Client: The site I'm looking at centers on a tyrosine in a helix of the UPF0235 protein ENS97_04660, from Limisphaerales. My binder is a nanobody, numbered sequentially along its chain.

The target: MRPTGQASKSQPPLPPFIHSHPEGVLLNIKVQPRASRCGIDGVLGEELKIRVTAPPVDSAANQAVVELLSDYLDCPKNALAILRGQTAKHKVILVRGHSVSEVWNHLKAVL

The starting design: DVQLQASGGGSVQAGGSLRLSCVASQNISRFLGIGWYRQVPGSQRERVALIRGSRITYAGSVEGRFTISRDNAKNSIYLQMNNLKPEDSAVYYCRAIFREFYWGQGTQVTVSS

Structure prediction before any mutation:
């Protein structure tokens, strides 16, 4: 068995909040509701921090997250699903039918 | 911070034309997206036209009649609106997508029969 000496030399690592998934891409996010403006705050640990103006009522905040990501990723809202954290600030979002490189290209432009 | 100033609205008879302008306080080539939205009272804002990189998209209701363009040297985008109809009457907003969502002040377009 040959050693794995070709690893990582020429490839920058993906950010820790993006992971591949059989149906698309997973995003680990942390949501700040009641912000003054919607936007992307940056990366903290292994999460993408985002701000929404919606109040911390579960359905309103979740709708705002989906709308924000739809705009940044230029994808329809129905391509987005909240897989975990329906009632929590820490959420896992599935972006269906897109590649990691497509999602990262949209997000890195504002990070 | 990004500031957007929209202008060029007014009143025109059906079949007429107007050209909207939006000037940004920053280099617009840095934005992820920039474009035009409109809102009729009591309704949600709707996307009219959007530039994302080299790609331009239009709402179906305006395709063929409206043309978005940009001038990077002037940090401006424009919306040429031809063959205007009464249903095009709305407040028009320019919008930038960058680290945050930025909106300009609206400019009123009124199309009379």
């Amino acid at each position: 068995m040959r050693p794995t000496g070709q690893a990582s030399k020429s490839q920058p690592p993906l950010p820790p909040f993006i992971h591949s998934h059989p149906e698309g891409v997973l995003l680990n996010i942390k949501v700040q509701p009641r912000a003054s403006r919607c936007g992307i705050d940056g990366v903290l640990g292994e999460e993408l921090k985002i701000r929404v103006t919606a109040p911390p009522v579960d359905s309103a905040a979740n709708q705002a997250v989906v709308e924000l990501l739809s705009d940044y990723l230029d994808c329809p809202k129905n391509a987005l699903a909240i897989l975990r954290g329906q009632t929590a600030k820490h959420k896992v979002i599935l972006v269906r039918g897109h590649s990691v490189s497509e999602v990262w290209n949209h997000l890195k432009a504002v990070l | 911070d990004v500031q957007l100033q929209a202008s060029g609205g007014g009143s025109v008879q059906a079949g007429g034309s107007l050209r909207l302008s939006c000037v940004a306080s920053q280099n617009i080539s840095r934005f992820l997206g920039i474009g035009w939205y409109r809102q009729v009272p009591g309704s949600q804002r709707e996307r009219v036209a959007l530039i994302r990189g080299s790609r331009i998209t239009y709402a179906g209701s305006v395709e063929g009649r409206f043309t978005i363009s940009r001038d990077n040297a002037k940090n401006s985008i424009y919306l040429q609106m031809n063959n205007l109809k009464p249903e095009d009457s709305a407040v028009y907003y320019c919008r930038a997508i960058f680290r945050e969502f930025y909106w300009g002040q609206g400019t009123q377009v009124t199309v009379s029969s």

Consultant: That is the target's Tyr72, with Asp71 and Asp74 nearby. The structures and binding changes we discuss are all computed, not measured.

Client: The first trial puts asparagine in place of Leu32, leucine in place of Arg99 and aspartate in place of Glu100. What do the originals touch?

Consultant: On the target, Leu32 meets Tyr72 and Val110, Arg99 meets Ile40, Tyr72 and Val110, and Glu100 forms a salt bridge with Arg37. The combination is expected to hurt badly. No reliable bound arrangement emerges, so the cause is unclear.

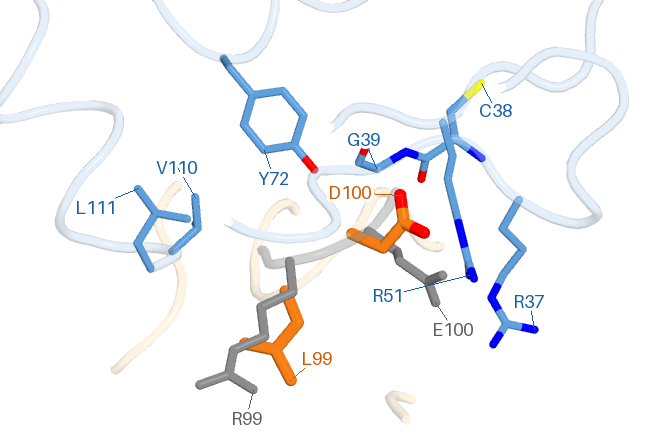
Leu99 and Asp100 overlaid on the earlier pose near the target's Arg37 and Val110, with old side chains gray, new ones orange and target residues blue. In every panel, a dashed line is a polar contact in that particular model; the discussion ignores those that don't recur across predictions.

Client: What about isoleucine in place of Leu32 with aspartate in place of Phe101?

Consultant: Leu32 has the contacts just described, while Phe101 rests against the target's Cys38, Leu68, Asp71 and Tyr72. This variant is predicted to bind far worse, and its placement is uncertain. A carboxylate probably suits neither those nonpolar neighbors nor Asp71.

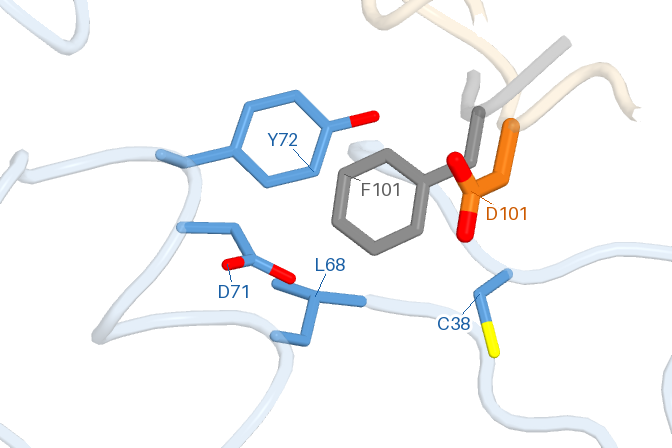
Aspartate in place of Phe101, by the target's Leu68 and Asp71.

Client: And tyrosine in place of Phe98, lysine in place of Arg99 and glutamine in place of Glu100?

Consultant: Residues 98 and 99 touch the target's Val110 and hydrogen-bond to its Tyr72 through their backbones, while Glu100 pairs with its Arg37. The set is predicted to be beneficial and becomes the best design so far. The backbone bonds survive, but both Val110 contacts and the salt bridge go, so the contacts don't explain the gain.

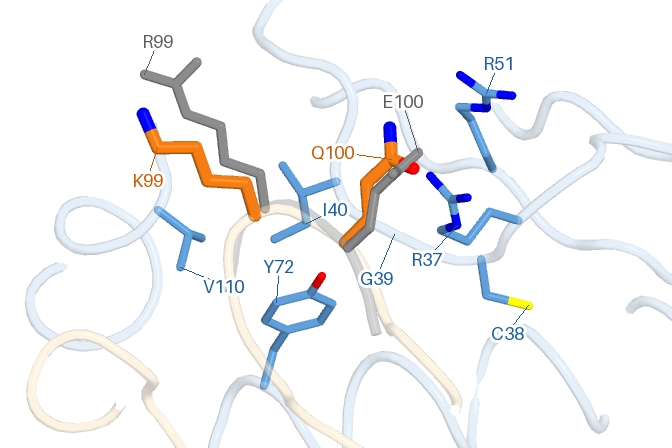
Gln100 and Lys99 near the target's Arg37, Gly39 and Ile40.

Client: Building on that, leucine in place of Arg52?

Consultant: This CDR2 arginine hydrogen-bonds to the target's His106 and to the backbone of Asp71 and Tyr72, and lies against Asp74. The mutation is computed to be strongly unfavorable. Leucine touches only Tyr72, the nanobody shifts, and Asp74 trades the binder's Arg55 for its Arg47. Arginine's hydrogen bonds likely hold the binder in position.

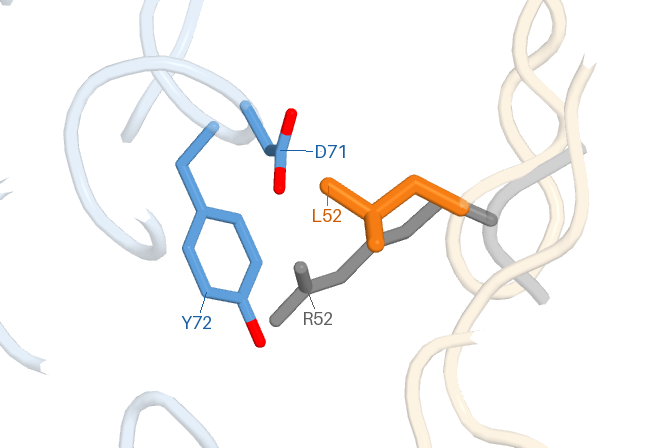
Leucine in place of Arg52 by the target's Asp71 and Tyr72, with the old binder overlaid on the new pose.

Client: Aspartate in place of Arg95?

Consultant: Arg95 forms a salt bridge with the target's Asp71. Reversing its charge is expected to reduce affinity sharply. The model finds no convincing complex, plausibly because attraction becomes repulsion.

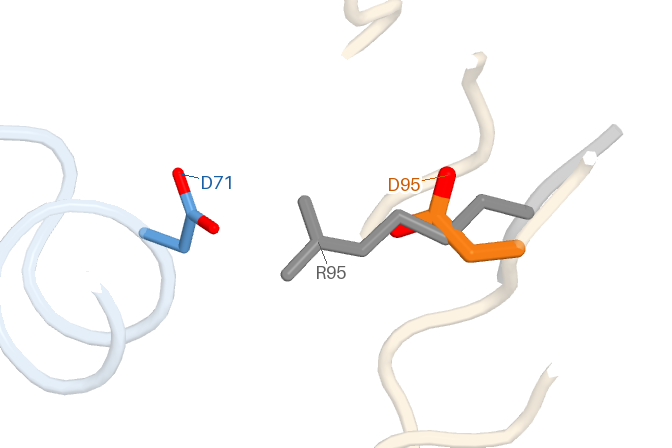
Aspartate in place of Arg95, with the target's Asp71.

Client: How about leucine in place of Ile97 and tryptophan in place of Gln100?

Consultant: Ile97 contacts the target's Tyr72, and Gln100 its Arg37 and Gly39. The pair is expected to help, and both mutations carry forward. Leu97 also reaches Asp71, while Trp100 spreads across Arg37, Cys38, Gly39, Asp41 and Arg51. The binder's Tyr98 picks up Val110, and its Tyr102 leaves Arg37. A broad ring probably suits the flat surface over glycine, though this trial cannot divide the credit.

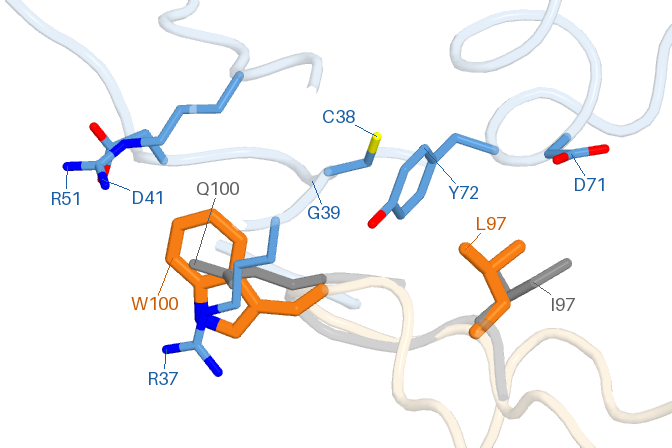
Trp100 and Leu97 with the target's Arg37, Gly39, Arg51 and Tyr72.

Client: Then asparagine in place of Arg52, aspartate in place of Leu97 and tyrosine in place of Phe101?

Consultant: Arg52 bonds to the target's helix backbone and here also pairs with Asp74. Leu97 touches Asp71 and Tyr72, and Phe101 touches Cys38, Leu68 and Tyr72. The result is predicted to be deleterious. Tyr101 adds a hydrogen bond to Asp71, but Asn52 loses the salt bridge and one backbone bond, and Asp97 brings negative charge close to Asp71. Those costs seem to dominate.

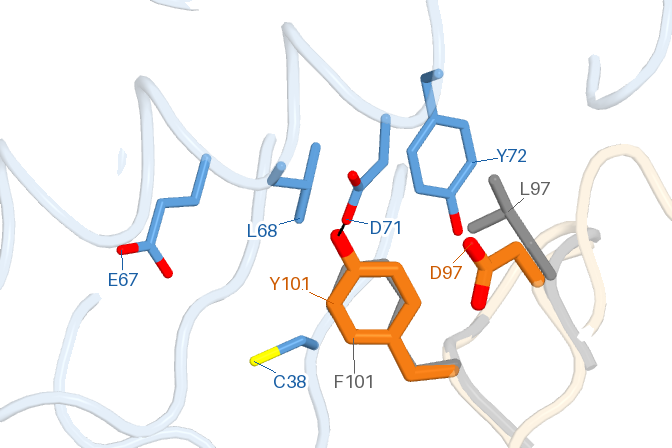
Tyr101 and Asp97 around the target's Asp71 and Tyr72.

Client: Alanine in place of Lys99, leucine in place of Trp100 and glutamate in place of Phe101?

Consultant: Lys99's side chain bonds to the target's backbone at Ile40 and Asp41, Trp100 covers the Gly39 patch, and Phe101 sits by Leu68 and Tyr72. Together these mutations are expected to hurt greatly. Ala99 keeps only its backbone bonds, Leu100 touches only Gly39, and Glu101 approaches Asp71. Lost packing and charge repulsion may both contribute.

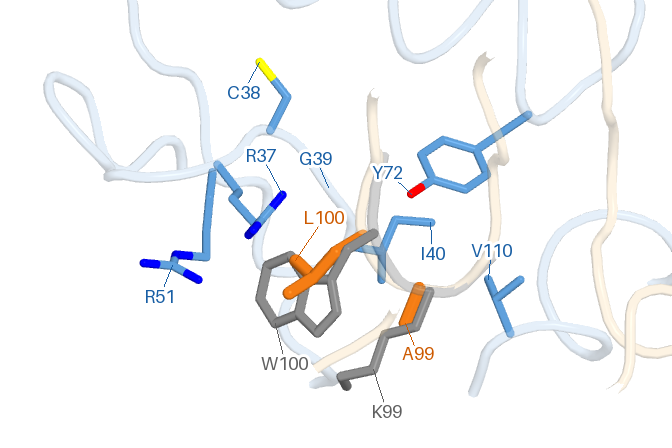
Leu100 and Ala99 near the target's Gly39 and Ile40.

Client: Isoleucine in place of Arg52, phenylalanine in place of Arg95 and serine in place of Lys99?

Consultant: Those residues engage the target's Asp74, Asp71 and Ile40, respectively. The variant is predicted to bind much worse, with no trustworthy docking. Removing both arginines from the acidic patch is a likely reason.

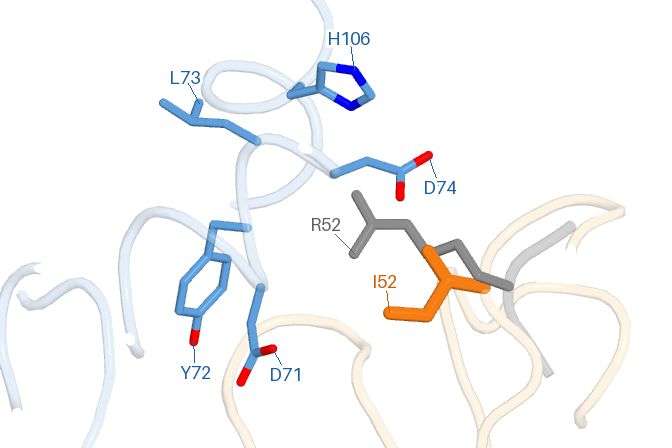
Isoleucine in place of Arg52, overlaid on the earlier pose near the target's Asp74 and His106.

Client: Threonine in place of Arg52 with isoleucine in place of Leu97?

Consultant: Both originals contact the target's Asp71 and Tyr72, and Arg52 also pairs with Asp74. This is computed to be highly unfavorable. Ile97 keeps leucine's partners, whereas Thr52 hydrogen-bonds to Asp74 but loses the helix backbone. I suspect threonine is too short.

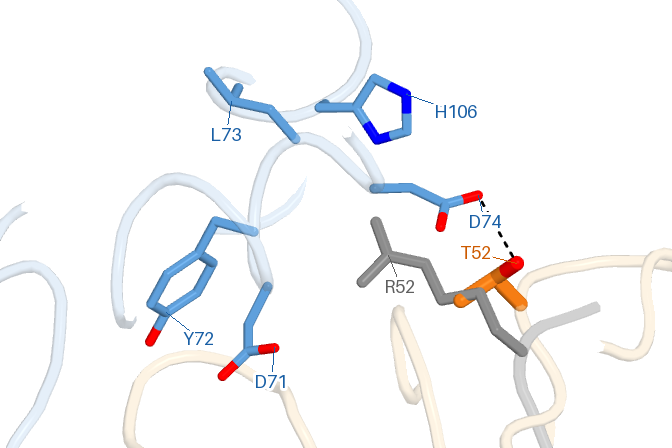
Threonine in place of Arg52, with the target's Asp71, Tyr72 and Asp74.

Client: What does leucine in place of Trp100 do alone?

Consultant: Tryptophan stretches from the target's Arg37 across to Asp41 and Arg51. The mutation is expected to reduce affinity substantially. Leucine keeps just Arg37 and Gly39, and the binder's Tyr98 loses Val110. Being nonpolar is apparently not enough here, and the ring's breadth seems to matter.

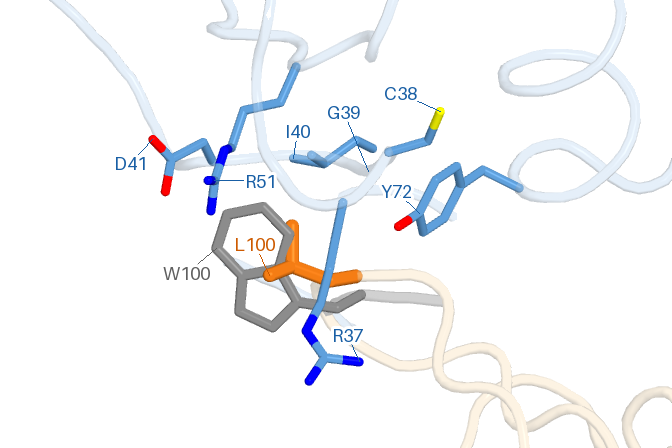
Leucine in place of Trp100, by the target's Arg37, Gly39 and Arg51.

Client: And lysine in place of Arg52 alongside leucine in place of Trp100?

Consultant: Arg52 holds the target's helix backbone and Asp74, and Trp100 covers the patch around Gly39. The pair is predicted to be severely deleterious. Lys52 keeps one backbone bond, to Asp71, but forms no salt bridge, and the binder's Tyr98 loses Tyr72 and Val110. Leu100 again covers less and could account for the drop alone, so lysine's share is uncertain.

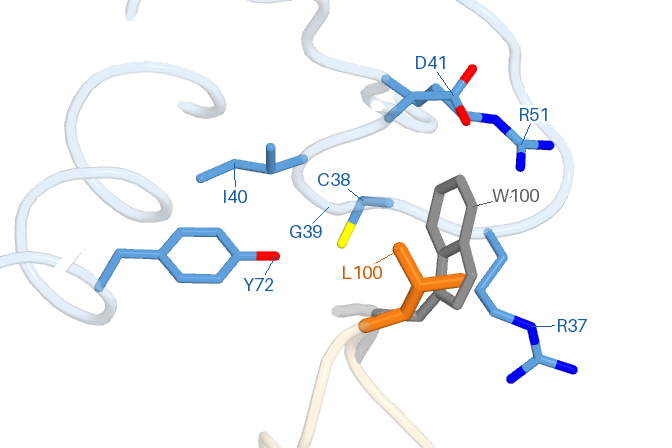
Leucine in place of Trp100, near the target's Arg37, Gly39 and Asp41.

Client: Lysine in place of Arg55?

Consultant: Arg55 forms a salt bridge with the target's Asp74. The swap is predicted to be neutral, and arginine stays. Lysine makes the same bridge, suggesting that either positive side chain serves.

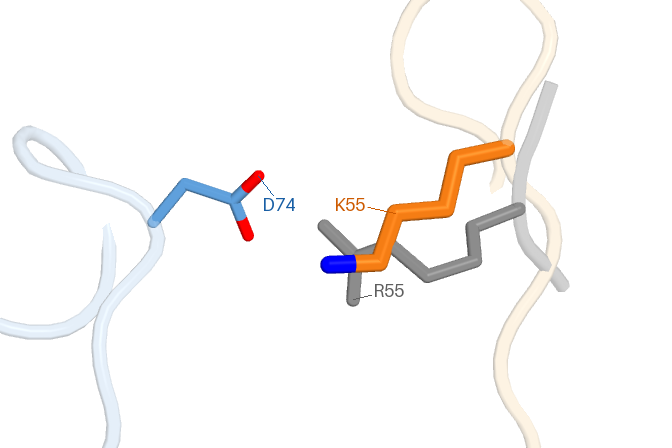
Lysine in place of Arg55, with the target's Asp74.

Client: Glycine in place of Tyr98 together with leucine in place of Trp100?

Consultant: Tyr98 touches the target's Val110 and bonds through its backbone to Tyr72, while Trp100 lies over Gly39 and its neighbors. This is expected to hurt, though less than Leu100 alone. Gly98 keeps the backbone bond, but the binder's Leu32 loses Val110 and its Leu97 loses both partners. Leu100 now reaches the target's Arg51, perhaps because the loop is more flexible, which may soften the loss.

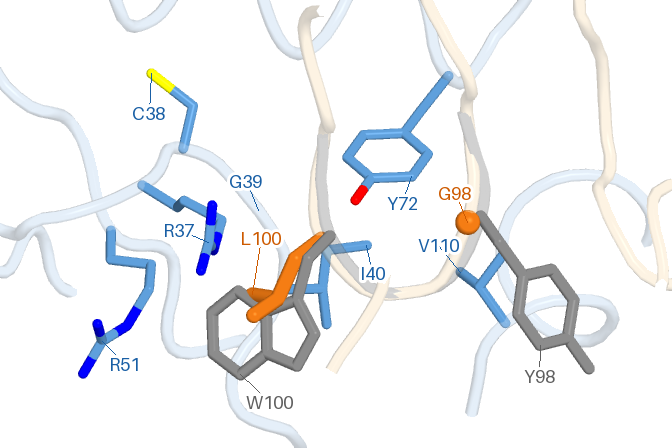
Leu100 and Gly98 with the target's Arg51, Tyr72 and Val110.

Client: Isoleucine in place of Leu97, leucine in place of Lys99 and lysine in place of Phe101?

Consultant: All three originals contact the target's Tyr72, with Lys99 also bonding to Ile40 and Phe101 to Cys38. The variant is predicted to bind far worse, and the model cannot place it dependably. A charge at the largely nonpolar position 101 is one possible cause.

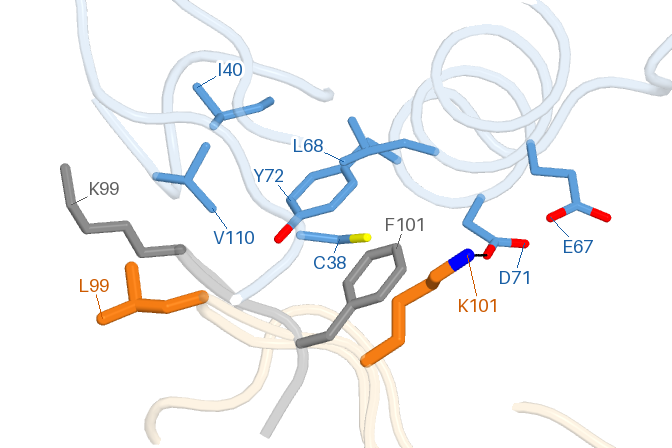
Lys101 and Leu99 near the target's Cys38, Ile40 and Leu68.

Client: Isoleucine in place of Leu32, by itself?

Consultant: Leu32, in CDR1, leans on the target's Tyr72 and Val110. Predicted affinity is essentially unchanged, so leucine stays. Isoleucine keeps both contacts. That points to Asp101 as the problem in the second trial, although the background differed.

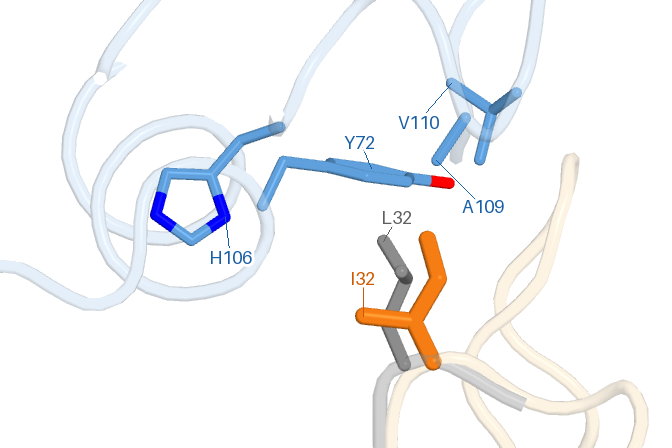
Isoleucine in place of Leu32, by the target's Tyr72 and Val110.

Client: Histidine in place of Arg55, leucine in place of Tyr98 and tyrosine in place of Lys99?

Consultant: Arg55 pairs with the target's Asp74, Tyr98 touches its Val110, and Lys99's side chain bonds to its backbone at Ile40 and Asp41. The set is computed to be very unfavorable. His55 only grazes Asp74, Leu98 leaves Val110, and Tyr99 gains Val110 but gives up lysine's side-chain bonds. The binder's Trp100 also loses Asp41. The missing polar contacts probably matter, but no mutation is isolated.

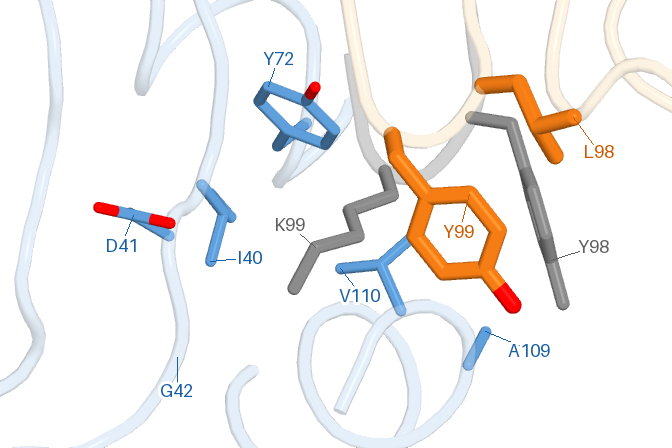
Tyr99 and Leu98 near the target's Ile40, Asp41 and Val110.

Client: Isoleucine in place of Phe101?

Consultant: Phe101 bonds backbone to backbone with the target's Cys38 and nestles against Cys38, Leu68 and Tyr72. The mutation is expected to enhance affinity and is kept. Isoleucine retains all but the Leu68 contact, so the contacts offer no clear explanation. Its branched side chain may favor the extended backbone that pairs with the target.

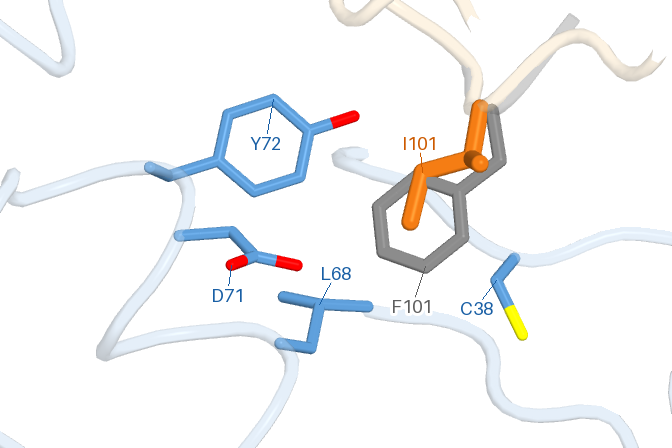
Isoleucine in place of Phe101, with the target's Cys38, Leu68 and Tyr72.

Client: Which design is best overall?

Consultant: That last one, with Leu97, Tyr98, Lys99, Trp100 and Ile101, all in CDR3. It is predicted to bind far better than the start, with a confidently modelled interface.

Its sequence: DVQLQASGGGSVQAGGSLRLSCVASQNISRFLGIGWYRQVPGSQRERVALIRGSRITYAGSVEGRFTISRDNAKNSIYLQMNNLKPEDSAVYYCRALYKWIYWGQGTQVTVSS

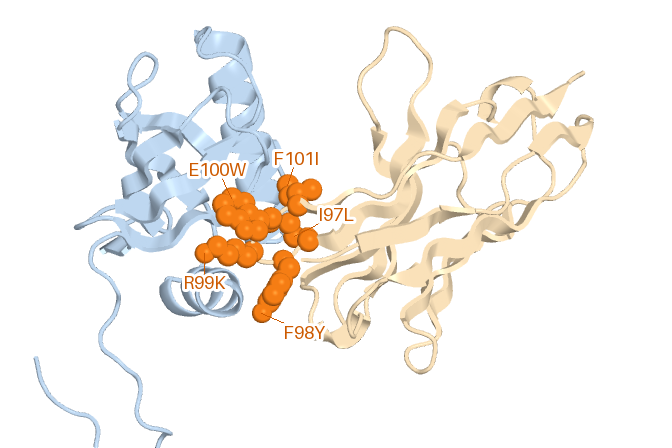
The final complex, with the target pale blue, the binder pale orange and the side chains that differ from the start as orange spheres.

Client: So what does this target want from a binder?

Consultant: The predictions favor positive charge facing its Asp71 and Asp74: arginine at binder positions 52 and 95, supported by Arg47, and arginine or lysine at 55. Around its Tyr72 they favor nonpolar side chains, with leucine or isoleucine at 32, leucine at 97 and isoleucine at 101. The CDR3 backbone should pair with the target's Cys38 and Ile40 and bond to its Tyr72, with tryptophan at 100 covering the surface over Gly39. Tyr98 and Lys99 fit this arrangement, though neither is tested alone.

They disfavor acidic residues near the target's Asp71, charge at binder position 101, shorter side chains at 52, and trading Trp100 for leucine.